The target is the Bacteroidales ribonuclease P protein component.

Target sequence: MVNKRYSLSKEERLSWKRYIDQLFAEGQSFVAFPLRVVYLPLEEQMQAPVSILISVSKKKFKRAVKRNLIKRQVREAYRVRKYDLIDPLTEKDKRMLVAFLYLDKEIHPFSDIEKAMTKALNILRDKA

Starting nanobody, numbered sequentially along the chain: EVQLLESGGGEVQPGGSLRLSCAASGFTLSSNFMSWYRQAPGKQREWVSTIDPLGNTTYAESVKGRFTISRDNAKNTLYLQMSSLRAEDTAVYYCARLEIIISGGDVDHKEVWGQGTLVTVKP

Folding the sequences together gives this model.
């Protein structure tokens, strides 16, 4: 049994512009409200099986404190369930880029984010 | 100047059909994630359907099998074909373009909306 880490490493963060451009040019999306999920399976050998980014609209949330709260909630919901996606991808030697875009103008309780993330990860697993 | 102009809304009987159009100007529609949203009275705006740059389509569960999103790249126009309409489909329907803004290692997004077109399904 592999010793699982639940922290998010640098390699699990999607920050390289070329990959971000590729994700939004070639990716597919669905909604697990309040999240829009954009994803792109890759055949390329990334260091991590899944790299994510989280976006909260500056137009909808002018204050950085609110945006950072939402990002922290989404990151935490992903972090504790991430192996639901990582494990199937690792077994198939597959990689995936994922963006979580927050759709709503209201802050949701963490329980809503957890439900949305669980639904999102189930859908993404089926695409692996 | 980016503009989205919806049309084709109106009154229809249950079980009926309508086709909504969204004429886009100021950008190439086919290079963007384009969506339909709707907002019923007293409700939050909800996602209906998306077409991505590669032409793949996705739908909210409530409209799967009844609604079809499509586009005409030559006319730079997005469509929503609605069939088997029900009272719960009554809403203002909005065309939306997803914009991604990458700045200094940060990713922001926003949606650019049209004015909306009203669809009323009479009981």
């Amino acid at each position: 049994m592999v010793n699982k880490r639940y922290s998010l490493s640098k390699e699990e963060r999607l920050s390289w512009k070329r990959y971000i451009d590729q994700l939004f040019a070639e990716g597919q999306s669905f909604v697990a409200f309040p999240l829009r999920v954009v994803y792109l399976p890759l055949e390329e050998q990334m260091q991590a099986p899944v790299s994510i980014l989280i976006s909260v609209s500056k137009k909808k949330f002018k204050r950085a404190v609110k945006r950072n709260l939402i990002k922290r909630q989404v990151r935490e919901a992903y972090r504790v369930r991430k192996y639901d996606l990582i494990d199937p991808l690792t077994e198939k030697d597959k990689r995936m880029l994922v963006a979580f875009l927050y759709l709503d103008k209201e802050i949701h309780p963490f329980s809503d984010i957890e439900k949305a993330m669980t639904k999102a990860l189930n859908i993404l697993r089926d695409k692996a | 100047e980016v503009q989205l102009l919806e049309s084709g809304g109106g009154e229809v009987q249950p079980g009926g059909s309508l086709r909504l159009s969204c004429a886009a100007s100021g950008f190439t529609l086919s290079s963007n994630f384009m969506s339909w949203y709707r907002q019923a009275p007293g409700k939050q705006r909800e996602w209906v359907s998306t077409i991505d740059p590669l032409g793949n389509t996705t739908y909210a569960e409530s409209v799967k099998g009844r609604f079809t999103i499509s586009r005409d790249n030559a006319k730079n126009t997005l469509y929503l074909q609605m069939s088997s309409l029900r009272a719960e489909d009554t809403a203002v329907y909005y065309c939306a373009r997803l914009e991604i803004i990458i700045s200094g290692g940060d990713v922001d997004h926003k949606e650019v909306w049209g004015q909306g077109t009203l669809v009323t399904v009479k009981p």

All structures and binding outcomes here are predicted rather than measured.

## Mutant 1: H109S and E111Y

The CDR3 edits H109S and E111Y are computed to be strongly unfavorable. In the parent sequence, the best design so far, binder H109 lies against target S55, V56, S57 and L101 and hydrogen bonds to S55, S57 and Y102, while binder E111 forms a salt bridge with target K60. The mutant cannot be placed reliably, and neither edit can be blamed alone.

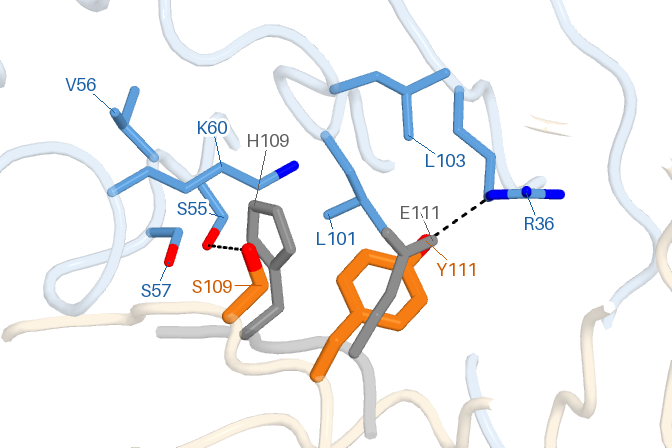
H109S and E111Y near target S55, V56, S57, K60 and L101, with old side chains gray, new ones orange and target residues blue. Only one of the repeated predictions is pictured each time, with dashes for its possible hydrogen bonds; some don't hold up in repeat predictions, and the text doesn't count them.

## Mutant 2: P53A and L98I

Combining P53A in CDR2 with L98I in CDR3 is far inferior by the score. Binder P53 grazes target F24 and A25, and binder L98 rests on target L101; neither replacement holds a contact. The nanobody shifts, its V107 reaching target F24 while its F33 leaves target F24 and S29.

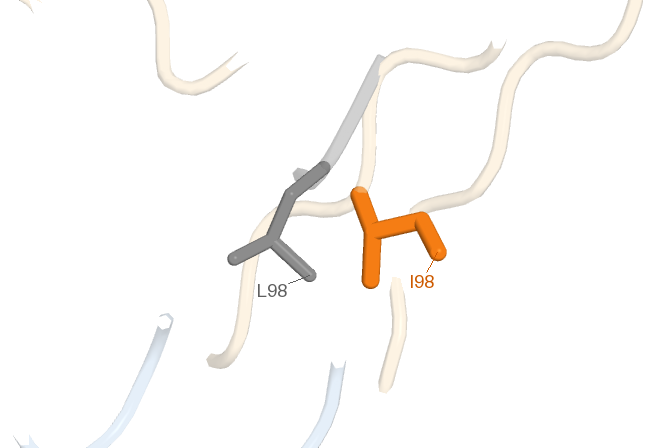
L98I, with the old binder overlaid on the new pose and no target residue near enough to draw.

## Mutant 3: F33S and L54I

F33S in CDR1 with L54I in CDR2 is computed to be roughly neutral, and the parent sequence is kept. Binder F33 contacts target F24, G27, Q28, S29 and V38, whereas serine hydrogen bonds to target R36. Isoleucine, like leucine, touches target E26. New contacts from binder D52 and L98 to target S29 and R36, respectively, may help offset the missing ring.

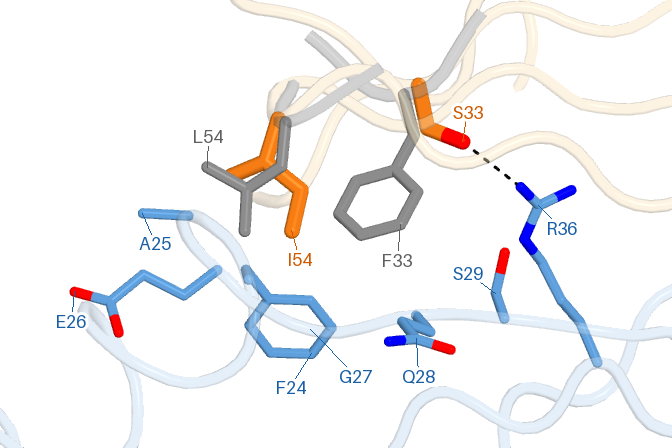
F33S and L54I beside target F24 through S29 and R36.

## Mutant 4: D108T and H109W

With D108T and H109W in CDR3, the nanobody is less likely to bind, by the model. Threonine still touches target K58 but lacks the aspartate's hydrogen bond to its backbone. Tryptophan keeps the histidine's packing partners, without the bonds to target S57 and Y102. Binder W47, L54 and L98 lose contacts while binder T58 gains some, suggesting that the pair disturbs the wider fit.

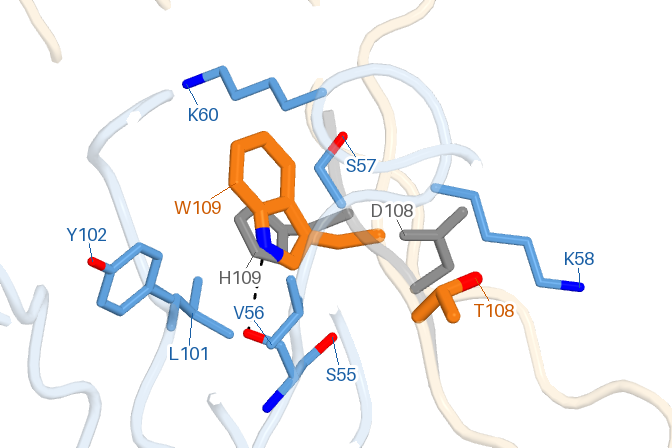
D108T and H109W with target S55 through K58, L101 and Y102.

## Mutant 5: I100F and I102Y

The score ranks I100F with I102Y, both in CDR3, as far inferior. The isoleucines contact target F24 and I20, respectively. The rings keep these partners and add target L101, K17 and a hydrogen bond to D21. However, binder L98 leaves target L101, binder D106 loses its salt bridge to target K58, and binder V107 loses its backbone bond to target S55. The added bulk may displace the loop.

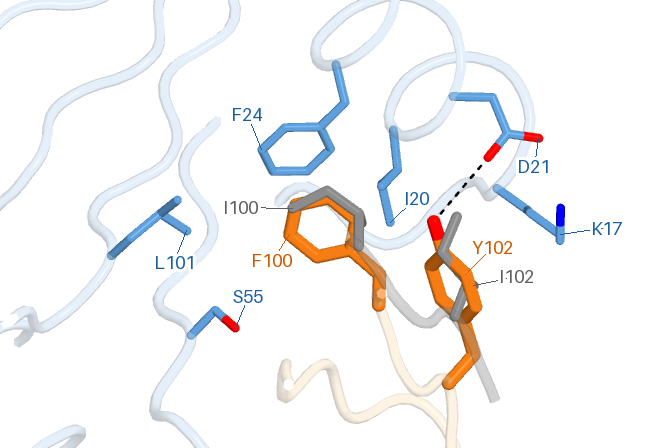
I100F and I102Y with target K17, I20, D21, F24 and L101.

## Mutant 6: T58Y

T58Y alone, in CDR2, is computed to be highly unfavorable. Threonine hydrogen bonds to the backbone of S29 in a target strand, while tyrosine only leans on that residue. Its hydroxyl probably sits too far out to make the same bond.

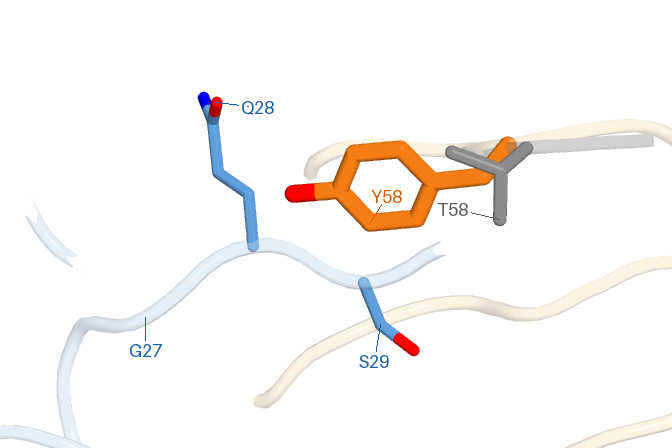
T58Y beside target G27, Q28 and S29.

## Mutant 7: F33Q and D108W

By the model, F33Q in CDR1 with D108W in CDR3 makes binding much less likely. The edits remove the ring lying against target G27 through S29 and the carboxylate bonded to the target K58 backbone. No dependable complex is predicted, so the new side chains' roles are unknown.

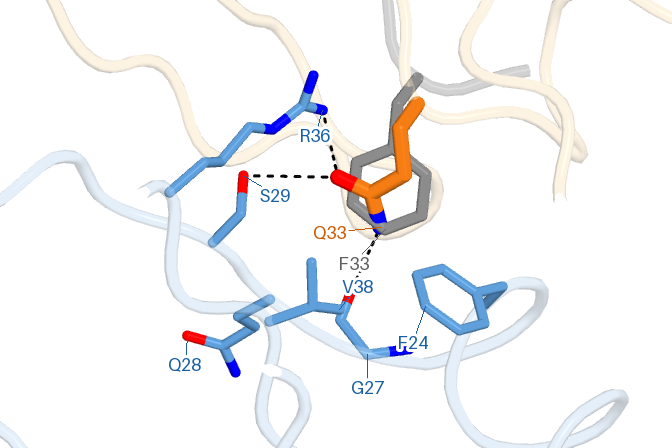
F33Q with target F24, G27, Q28, S29, R36 and V38.

## Mutant 8: T50S

The CDR2 edit T50S is inferior by the score. Threonine hydrogen bonds to target R36, which serine only brushes, and binder L54 also leaves target E26. Since both side chains carry a hydroxyl, threonine's methyl group may help orient it.

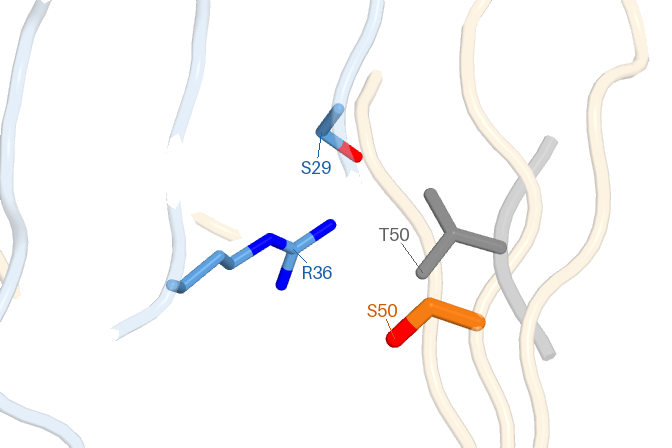
T50S near target S29 and R36.

## Mutant 9: N56H and G105L

N56H in CDR2 with G105L in CDR3 is computed to be strongly favorable, and this mutant becomes the parent sequence. Histidine contacts target Q28, as asparagine does. Glycine has no stable partner, whereas leucine nestles against target S15, W16, K17 and I20, where a loop meets a helix. Binder V107 also reaches target F24. Burial of the nonpolar leucine plausibly contributes, although neither edit is tested alone.

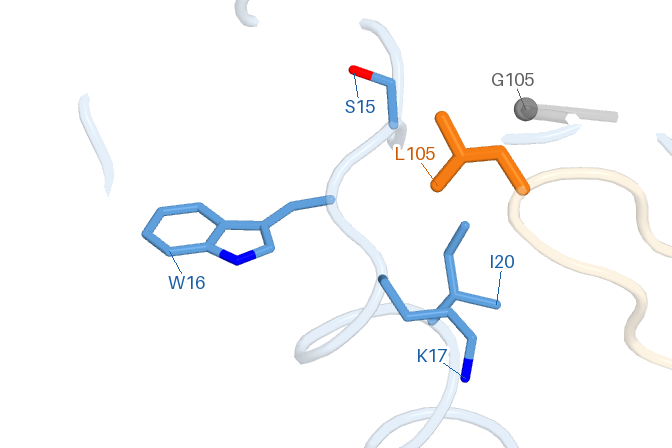
G105L with target S15, W16, K17 and I20.

## Mutant 10: T50E and D52H

Against the new parent sequence, the CDR2 edits T50E and D52H are far inferior by the score. Glutamate replaces the hydrogen bond to target R36 with a salt bridge and also bonds to target S29. Histidine trades the aspartate's contact with target Q28 for a bond to the G27 backbone. Binder F33 loses target G27, S29 and V38, which may outweigh these polar gains.

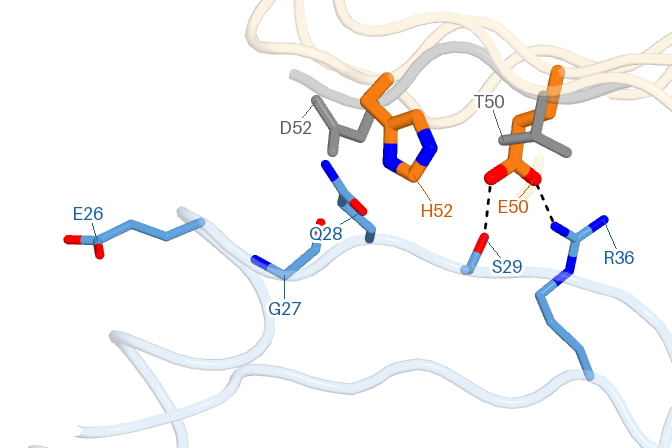
T50E and D52H with target E26 through S29 and R36.

## Mutant 11: H56V

H56V in CDR2 leaves the nanobody much less likely to bind, by the model. Both histidine and the smaller, branched valine touch target Q28, though binder framework residue W47 loses target F30. The contacts do not readily explain so large a drop.

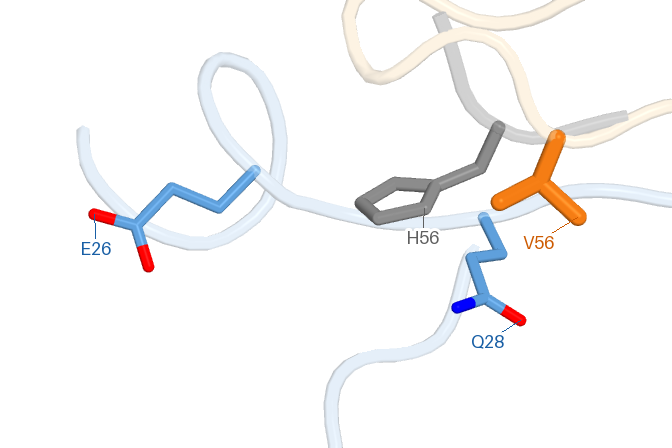
H56V near target E26 and Q28.

## Mutant 12: F33Y and T58F

Pairing F33Y in CDR1 with T58F in CDR2 is computed to be very unfavorable. Tyrosine gains a hydrogen bond to the target G27 backbone but gives up target F24 and Q28. Binder F58 lies against target Q28 and S29 with no hydroxyl for the S29 backbone bond, a loss shared with T58Y.

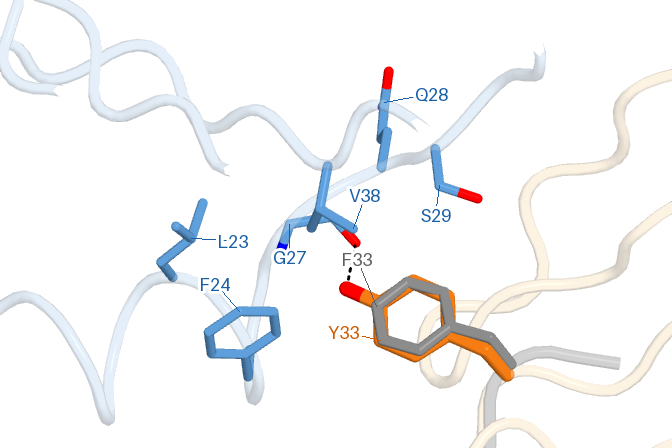
F33Y among target F24, G27, Q28, S29 and V38.

## Mutant 13: L54Y and T58Q

By the score, L54Y with T58Q in CDR2 is greatly inferior. Tyrosine preserves the leucine's contact with target E26. Glutamine loses the threonine's bond and only skims target Q28, S29, Y39 and K127, suggesting that polarity alone is insufficient here.

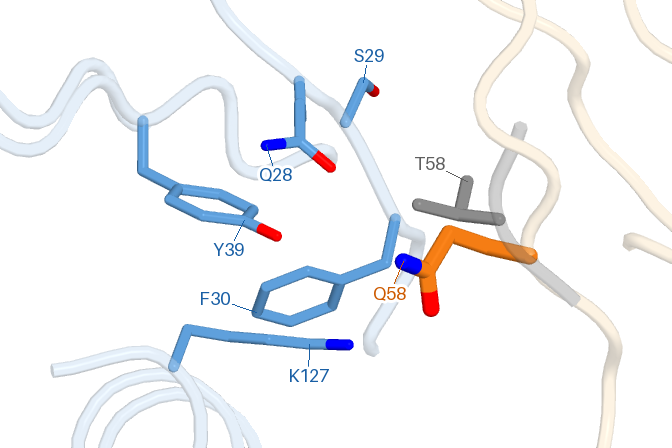
T58Q with target Q28, S29, Y39 and K127.

## Mutant 14: F33Y and I100N

The model finds a mutant carrying F33Y in CDR1 and I100N in CDR3 far less likely to bind. Both original side chains contact target F24, and the mutant has no trustworthy placement. More polar groups may suit this hydrophobic spot poorly, but the two effects cannot be separated.

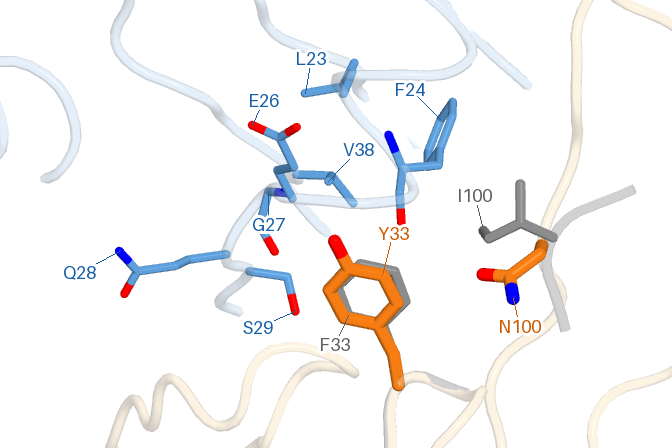
F33Y and I100N overlaid on the parent's pose, near target F24, E26 through S29 and V38.

## Mutant 15: D52Y and D106Q

D52Y in CDR2 and D106Q in CDR3 are together computed to be strongly unfavorable. Tyrosine extends the aspartate's contact with target Q28 to G27 and S29 and bonds to the S29 backbone, while binder F33 loses target G27. Neutral glutamine forfeits the salt bridge to target K58. Crowding, lost charge pairing or both could be responsible.

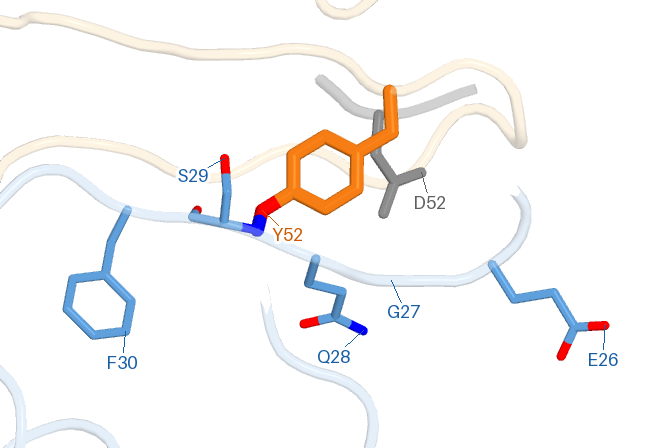
D52Y beside target E26 through F30.

## Mutant 16: H109F

H109F in CDR3 is superior by the score and is carried into the parent sequence. Phenylalanine retains the packing against target S55, V56, S57 and L101, although the hydrogen bonds to target S55, S57 and Y102 disappear. The site appears to value a moderately sized, nonpolar ring above those bonds, which fits the results for the pairs containing serine or tryptophan here.

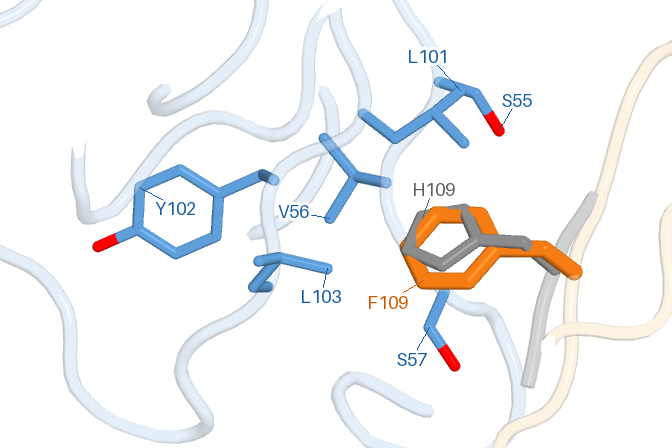
H109F with target S55, V56, S57, L101 and Y102.

## Mutant 17: T58R

T58R in CDR2 makes binding far less likely, by the model. Long, charged arginine replaces the threonine bonded to the target S29 backbone, and no reliable complex emerges. As with the other replacements here, losing a short hydroxyl side chain is a plausible cause.

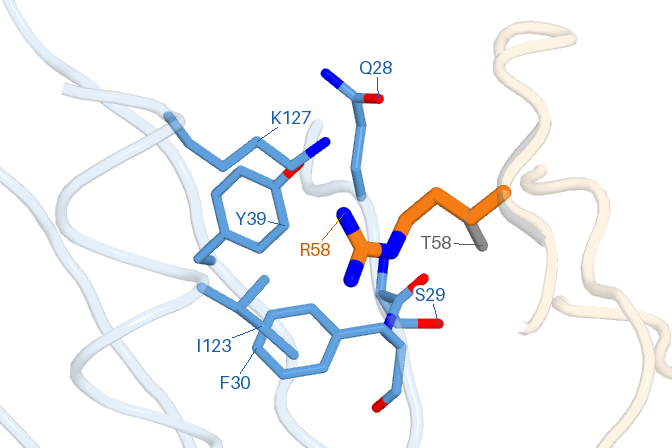
T58R overlaid on the parent's pose, near target Q28, S29, F30, Y39 and K127.

## What the predictions favor

The best design is mutant 16, which carries N56H, G105L and H109F. It is far superior to the start by the score, and its interface is predicted with confidence.

Final sequence: EVQLLESGGGEVQPGGSLRLSCAASGFTLSSNFMSWYRQAPGKQREWVSTIDPLGHTTYAESVKGRFTISRDNAKNTLYLQMSSLRAEDTAVYYCARLEIIISGLDVDFKEVWGQGTLVTVKP

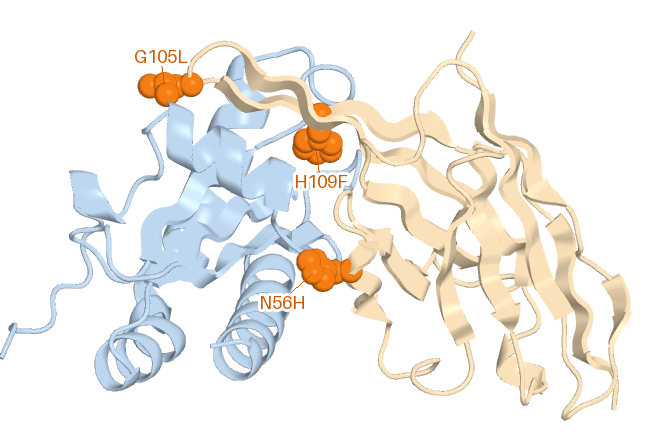
The final complex, with the target pale blue, the binder pale orange and side chains that differ from the start as orange spheres.

In binder CDR3, the predictions favor nonpolar packing: L105 against target S15, W16, K17 and I20, and F109 against target S55 through S57 and L101. The binder's aliphatic L98, I100, I102 and V107 cover target I20, F24, L53 and L101, while its acidic D106 and E111 pair with target K58 and K60.

Along the target's Q28 to V31 strand, the model prefers binder T58 for its backbone hydrogen bond and histidine over valine at binder position 56. Binder T50, preferred to serine, joins binder S35 and Y37 in offering hydroxyls to target R36. Binder F33 packs broadly, though serine is tolerated alongside L54I.

The predictions argue against large side chains at binder position 58, paired aromatics at 100 and 102, and edits that gain local contacts at the expense of existing ones.